Editing a nanobody against a stress-response A/B barrel protein

How does a binder cover a surface where charged and oily side chains sit together, across helices and a strand? Burying the oily groups is favorable, but polar groups that lose water need new partners. That is the problem at this site on a stress-response A/B barrel domain-containing protein from Gammaproteobacteria.

Target: MIRHILLIAFKPDTKPARIDAVRTAFLAIPHQVSGVTAVEWGENDSPEGRDDGFTHTVLMTFADEAARQRYLPHPDHDALKAIFRPVLARIIVLDYTLQAGDAVTV

Starting nanobody: QVQLQESGGGLVQAGGSLRLSCAASGYTFSTAMFGWYRQAPGKEREFVAAISDSGGTFYADSVKGRFTISRDNAKNTVYLQMNSLKPEDTAVYYCAASYIDGYDVYDYWGQGTQVTVSS

Co-folded model of the target and the binder:
């Protein structure tokens, strides 16, 4: 299981409708690409002042490496980028493979 | 810094073909996403086609099946092959590039090339 994390800053004055189109495109990915098992969209509400101006996050879950390899060149990922890249100012991408024992649920 | 220069525009009769070129110079070609946009007089600039760094392509519905975007990384050039041209394709065509350096996204636009399709 692979976590794919995006930290997003949009260009100044990006209209809310454009941001919502990006959100909708991300949330559609699990229905379009086999092995993408979850997508979460979040607006940053951290009170700590340590976010470096990033305003939004996406957390995507791949079932395995094969799913990640299908997603990266996928036509629906390219369609998402065509909506996303024109309004994107900054991005950080971090991935990790979840290992046995690296998660606790209470 | 990326600079983009379009060429290949001109006057063509309906049903004809043109090939637009976009020469890119500067920082990074191979990791950039490129697109073609067009703007007719009195209208907003509209998306025509895009090509990703992995070579995936995406088209506006109005041009699907008639236009083909391609890239030649060895020549730092993006192309738009336009077939079966219609008068409604008349516009200034702009090449655009988007690339990421560090955490920042940079966008660059060409000066545009005029395409005129006569009936």
């Amino acid at each position: 299981m692979i976590r794919h994390i995006l930290l997003i800053a949009f260009k100044p004055d990006t209209k809310p409708a454009r941001i919502d189109a990006v959100r909708t495109a991300f949330l559609a990915i699990p229905h379009q690409v086999s092995g993408v098992t979850a997508v979460e969209w979040g607006e940053n509400d951290s009170p700590e002042g340590r976010d470096d101006g990033f305003t939004h996050t996406v957390l995507m879950t791949f079932a395995d490496e094969a799913a990640r390899q299908r997603y990266l060149p996928h036509p629906d990922h390219d369609a998402l980028k065509a909506i996303f890249r024109p309004v994107l100012a900054r991005i950080i991408v971090l991935d990790y493979t979840l290992q046995a024992g690296d998660a606790v649920t209470v | 810094q990326v600079q983009l220069q379009e060429s290949g525009g001109g006057l063509v009769q309906a049903g004809g073909s043109l090939r637009l070129s976009c020469a890119a110079s500067g920082y990074t070609f191979s990791t950039a996403m490129f697109g073609w946009y067009r703007q007719a007089p009195g209208k907003e600039r509209e998306f025509v086609a895009a090509i990703s760094d992995s070579g995936g392509t995406f088209y506006a519905d109005s041009v699907k099946g008639r236009f083909t975007i391609s890239r030649d990384n060895a020549k730092n050039t993006v192309y738009l092959q336009m077939n079966s041209l219609k008068p409604e394709d008349t516009a200034v065509y702009y090449c655009a590039a988007s690339y990421i350096d560090g955490y920042d996204v940079y966008d660059y636009w060409g000066q545009g090339t005029q395409v005129t399709v006569s009936s």

All structures and binding changes here are computed, and none is confirmed by measurement. Numbering is sequential along each chain, without an antibody scheme, and residues belong to the binder unless marked as the target's. Each step edits the working design, the best so far.

Is my colleague right that F to N at position 58 with Y to T at position 103 weakens binding?

Result: No, predicted binding is stronger, and both edits are kept. In the CDR2 loop, position 58 shifts its packing from target A82 to A79. In CDR3, T103 preserves the backbone hydrogen bond to target I91 and contact with target I92. Neither edit can be credited alone.

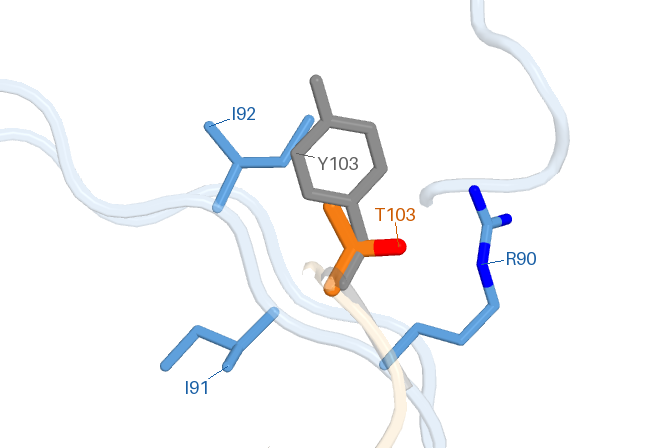
Y to T at position 103, with the old side chain gray, the new one orange and target R90, I91 and I92 blue. Here and below, any dashes link polar atoms that lie close in one sampled model; the description keeps to bonds found in a majority of the models.

How does T to V at position 57 with V to D at position 105 fare?

Result: Far worse, by prediction, with no reliable pose. T57 has no steady contact, whereas V105 rests against target L88 and A89 and pairs backbones with the latter. A charge probably suits that nonpolar spot poorly.

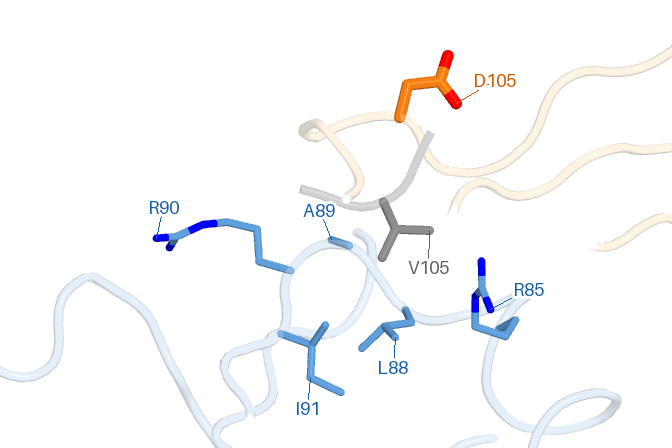
V to D at position 105, overlaid on the earlier pose, with target L88 and A89.

Can I order T to Y at position 103 with D to T at position 107 without losing binding?

Result: No, predicted binding drops sharply, and the pose becomes uncertain. The starting design accommodates Y103, so the likelier cause is removing the salt bridge between D107 and target K11.

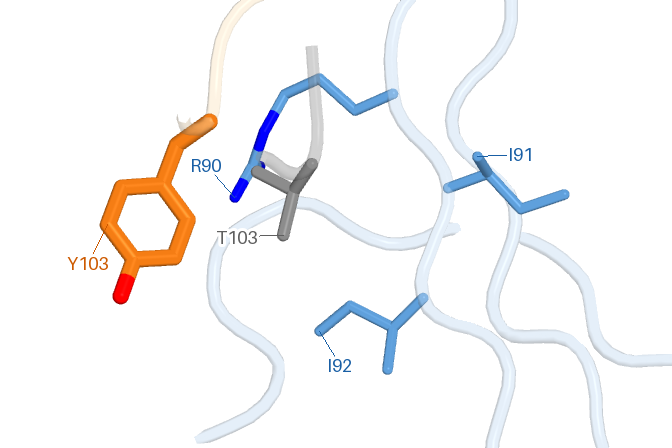
T to Y at position 103, overlaid on the earlier pose, with target I91 and I92.

Is V to L at position 105 an improvement or a regression?

Result: A large predicted regression, without a dependable pose. Leucine is oily like valine but longer, suggesting that space beside target L88 and A89 is limited.

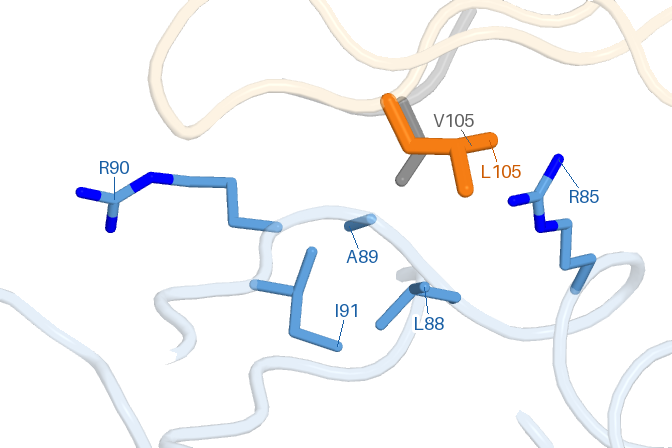
V to L at position 105, with target L88 and A89.

Does N to D at position 58 with T to G at position 103 weaken binding, as my colleague thinks?

Result: Yes, modelled binding is weaker. D58 moves from target A79 to A82 and I83, while G103 keeps its backbone bond but loses target I92. S54 gains hydrogen bonds to target D78 and K81, yet M33 leaves target K81 and S98 loses a hydrogen bond to target R85. Glycine's flexibility and missing side chain may contribute.

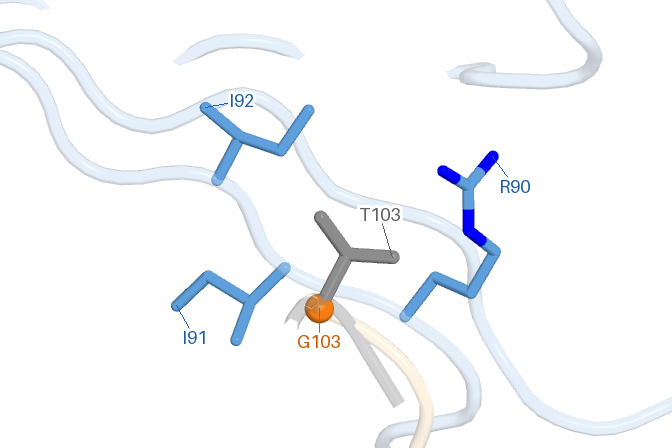
T to G at position 103, with target I91 and I92.

How does M to D at position 33 compare with the working design?

Result: It is predicted to fare far worse, with no settled pose. In CDR1, M33 lies against target K81, A82 and R85. Despite the nearby positive charges, short aspartate apparently cannot replace methionine's nonpolar packing.

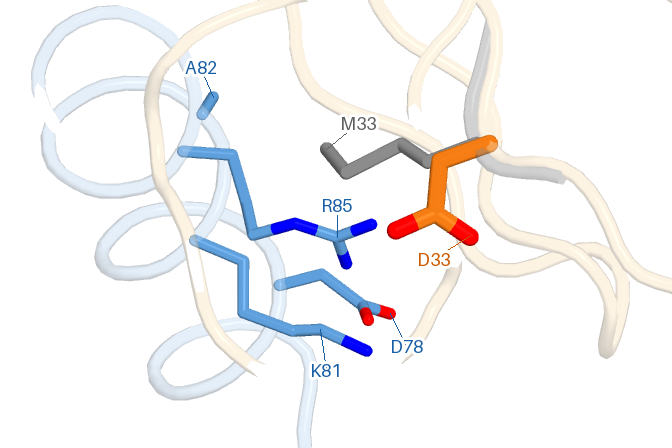
M to D at position 33, overlaid on the earlier pose, with target K81, A82 and R85.

Can I order S to T at position 52 with S to E at position 98 without worrying about binding?

Result: No, binding is expected to drop. Where S52 only grazes the helix, T52 hydrogen-bonds to target D78 and touches target K81 and A82. E98 trades serine's hydrogen bonds to target R85 for packing and a salt bridge. M33 shifts from target K81 to P86 and F47 reaches target R18, but N58 and I100 lose packing, and D53 nears the like-charged target D78. The new bridge apparently fails to cover the costs.

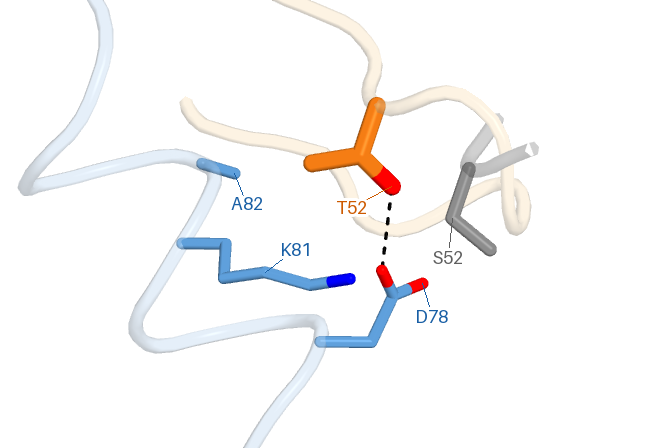
S to T at position 52, with target D78, K81 and A82.

Is G to A at position 56 with D to P at position 104 a gain or a loss?

Result: A large computed loss, with the pose unresolved. G56 only brushes target D78, while D104 forms a salt bridge with target R90. Proline removes that charge and may distort CDR3.

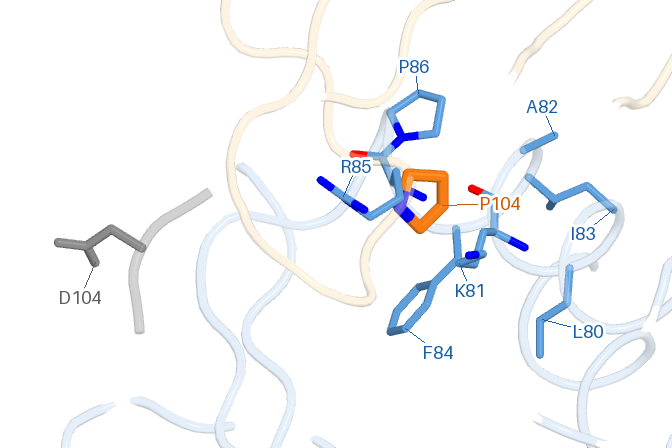
D to P at position 104, overlaid on the earlier pose, with target residues L80 through P86.

Is my colleague right that N to Y at position 58 with D to P at position 107 binds more poorly?

Result: Yes, far more poorly in the prediction, which offers no trustworthy pose. N58 touches target A79, and D107 pairs with target K11. Since the starting design has an aromatic residue at 58, proline is the stronger suspect.

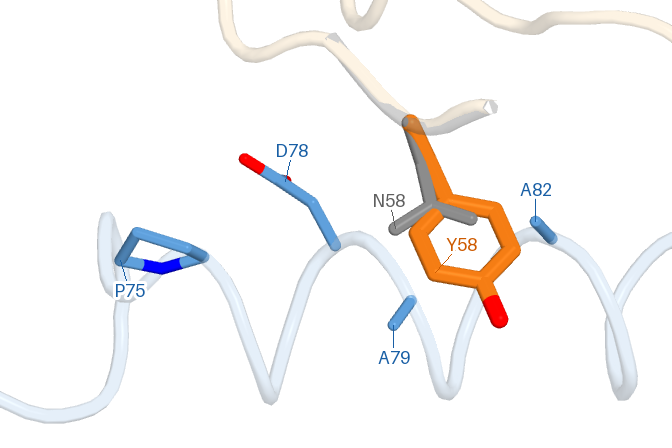
N to Y at position 58, overlaid on the earlier pose, with target A79 and A82.

How does M to E at position 33 with G to Y at position 56 fare?

Result: Far worse, as modelled, with no clear placement. Glutamate puts charge where methionine meets target K81, A82 and R85, and tyrosine adds bulk near target D78. Either could be responsible.

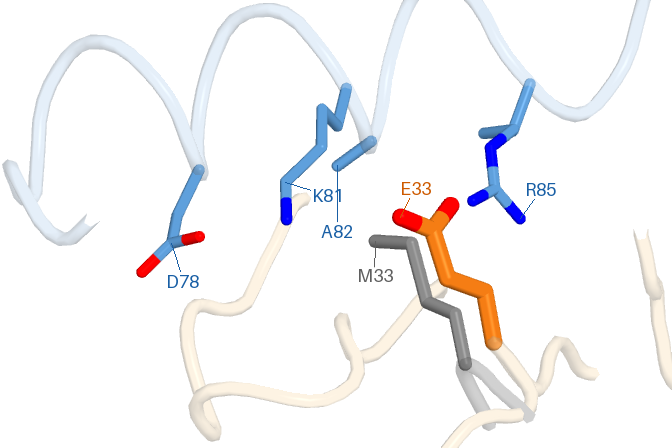
M to E at position 33, with target K81, A82 and R85.

Can I order S to T at position 52 with D to R at position 101 without losing binding?

Result: Yes, binding is predicted to improve, and both edits are kept. T52 turns a glancing contact into a hydrogen bond to target D78 and packing against target D78, K81 and A82. Framework F47 reaches target R18 and P86, M33 shifts from target K81 to P86, and N58 leaves target A79. Position 101 has no steady contact either way. Threonine's added methyl plausibly helps, which would implicate E98 in the earlier pairing, but no step isolates it.

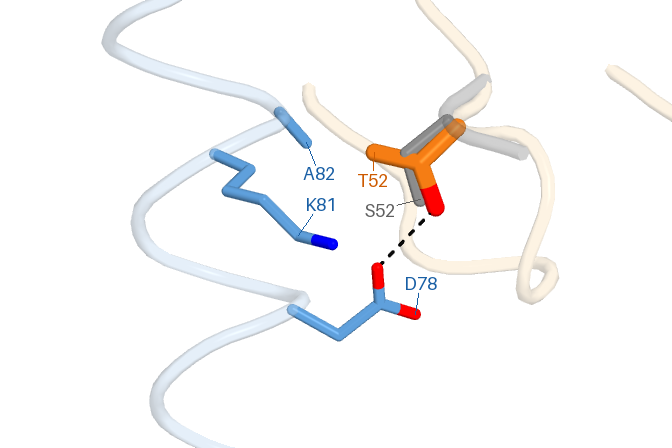
S to T at position 52, with the old binder overlaid on the new pose beside target D78, K81 and A82.

Is G to I at position 55 with V to L at position 105 an improvement or a regression?

Result: A large predicted regression, lacking a reliable pose. G55 scarcely reaches target D78. Leucine beside target L88 and A89 is already damaging alone and may explain the result.

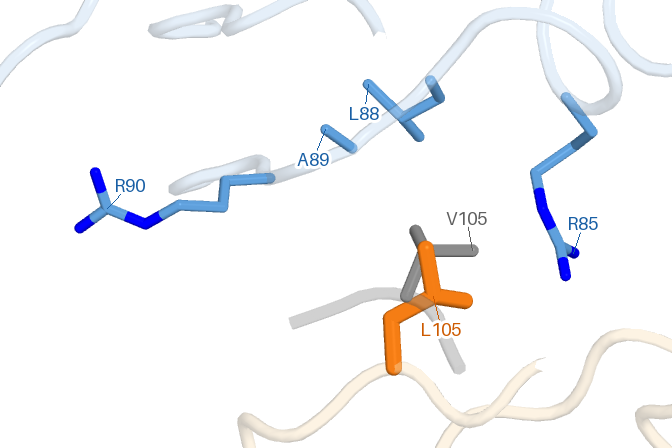
V to L at position 105, overlaid on the earlier pose, with target L88 and A89.

Does G to F at position 56 with D to A at position 107 weaken binding, as my colleague believes?

Result: Yes, computed binding falls steeply, leaving the pose uncertain. The G56 backbone now hydrogen-bonds to target D78, which a bulky ring could disturb, and alanine cannot form the salt bridge to target K11.

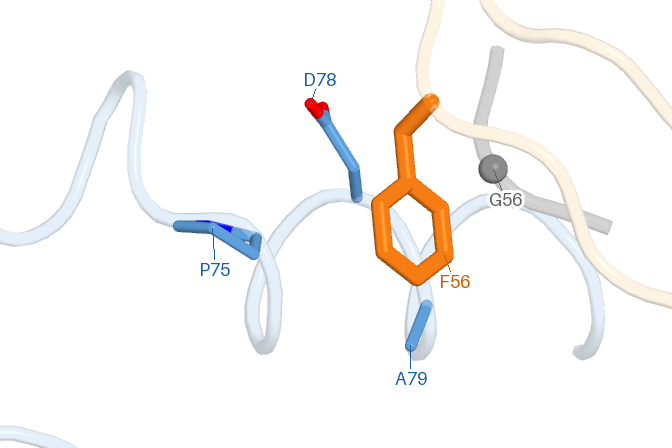
G to F at position 56, with target P75, D78 and A79.

How does D to R at position 104 fare?

Result: Far worse, by prediction, with no convincing pose. Reversing the charge removes the salt bridge to target R90 and probably introduces repulsion.

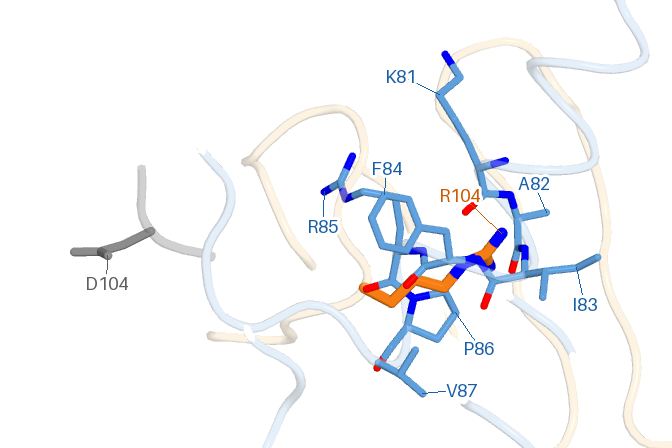
D to R at position 104, overlaid on the earlier pose, with target residues K81 through V87.

Can I order M to D at position 33 in the current working design without losing binding?

Result: No, expected binding drops sharply, and no firm pose emerges. M33 now covers target A82, R85 and P86, a patch that seems to need a nonpolar partner.

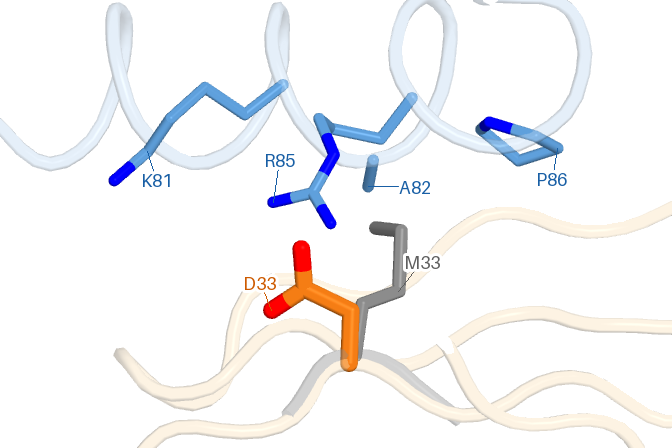
M to D at position 33, overlaid on the earlier pose, with target A82, R85 and P86.

Is D to W at position 104 a gain or a loss?

Result: A large predicted loss, with placement in doubt. Tryptophan is neutral, so the shared problem at this position is probably the missing acid opposite target R90.

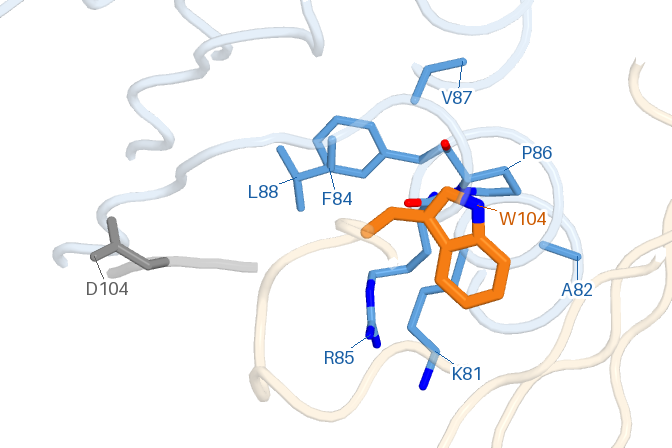
D to W at position 104, overlaid on the earlier pose, with target F84, R85 and L88.

Is my colleague right that Y to T at position 106 weakens binding?

Result: No, predicted binding is stronger, and the edit is kept. Neither residue steadily touches the target, so the contacts do not explain this gain in CDR3.

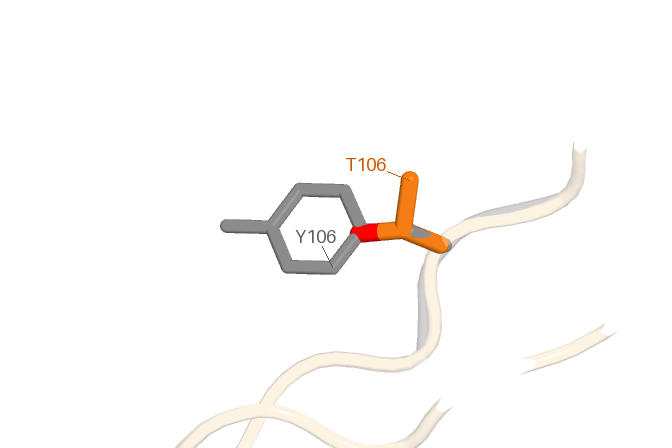
Y to T at position 106, with no target residue close enough to draw.

How does V to F at position 105 fare?

Result: Far worse, as modelled. F105 keeps valine's contacts and adds target R85 and I91, while D104 gains packing against target R90. However, target R85 loses its backbone hydrogen bond with S98 and its contact with I100. The ring may crowd out its neighbors.

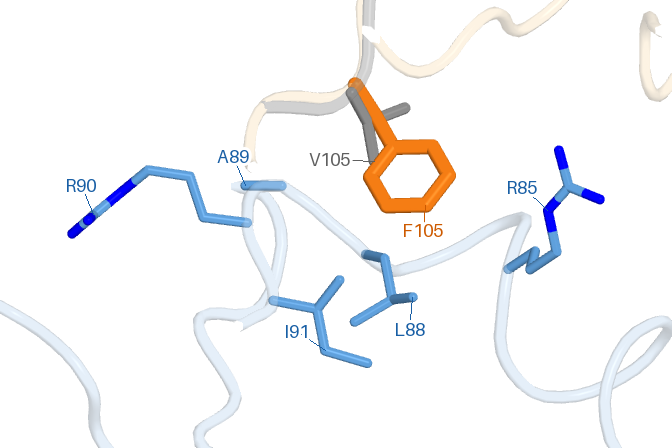
V to F at position 105, with target R85, L88, A89 and I91.

The best design overall carries T52, N58, R101, T103 and T106. It is predicted to bind far better than the start, with a confidently modelled interface.

Final nanobody: QVQLQESGGGLVQAGGSLRLSCAASGYTFSTAMFGWYRQAPGKEREFVAAITDSGGTNYADSVKGRFTISRDNAKNTVYLQMNSLKPEDTAVYYCAASYIRGTDVTDYWGQGTQVTVSS

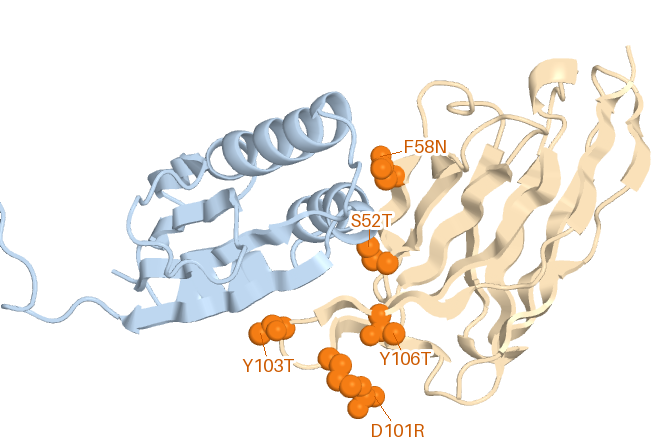
The whole final complex, with the target pale blue, the binder pale orange and side chains that differ from the start as orange spheres.

What does this target want? Along its strand, the predictions favor backbone pairing from T103 and V105 to target I91 and A89, with compact, nonpolar valine at 105. They favor acids at 104 and 107, facing target R90 and K11, although 107 is never edited alone.

Along the helix, they favor methionine at 33 against target A82, R85 and P86, supported by F47. Paired edits more tentatively suggest small polar residues: T52 at target D78, S98 at target R85, and N58, which finishes against target A82 and I83. Threonine is also preferred to tyrosine at 106, without direct contact.

The predictions argue against acids at 33, larger or charged residues at 105, giving up either salt bridge and, less certainly, replacing G55 or G56.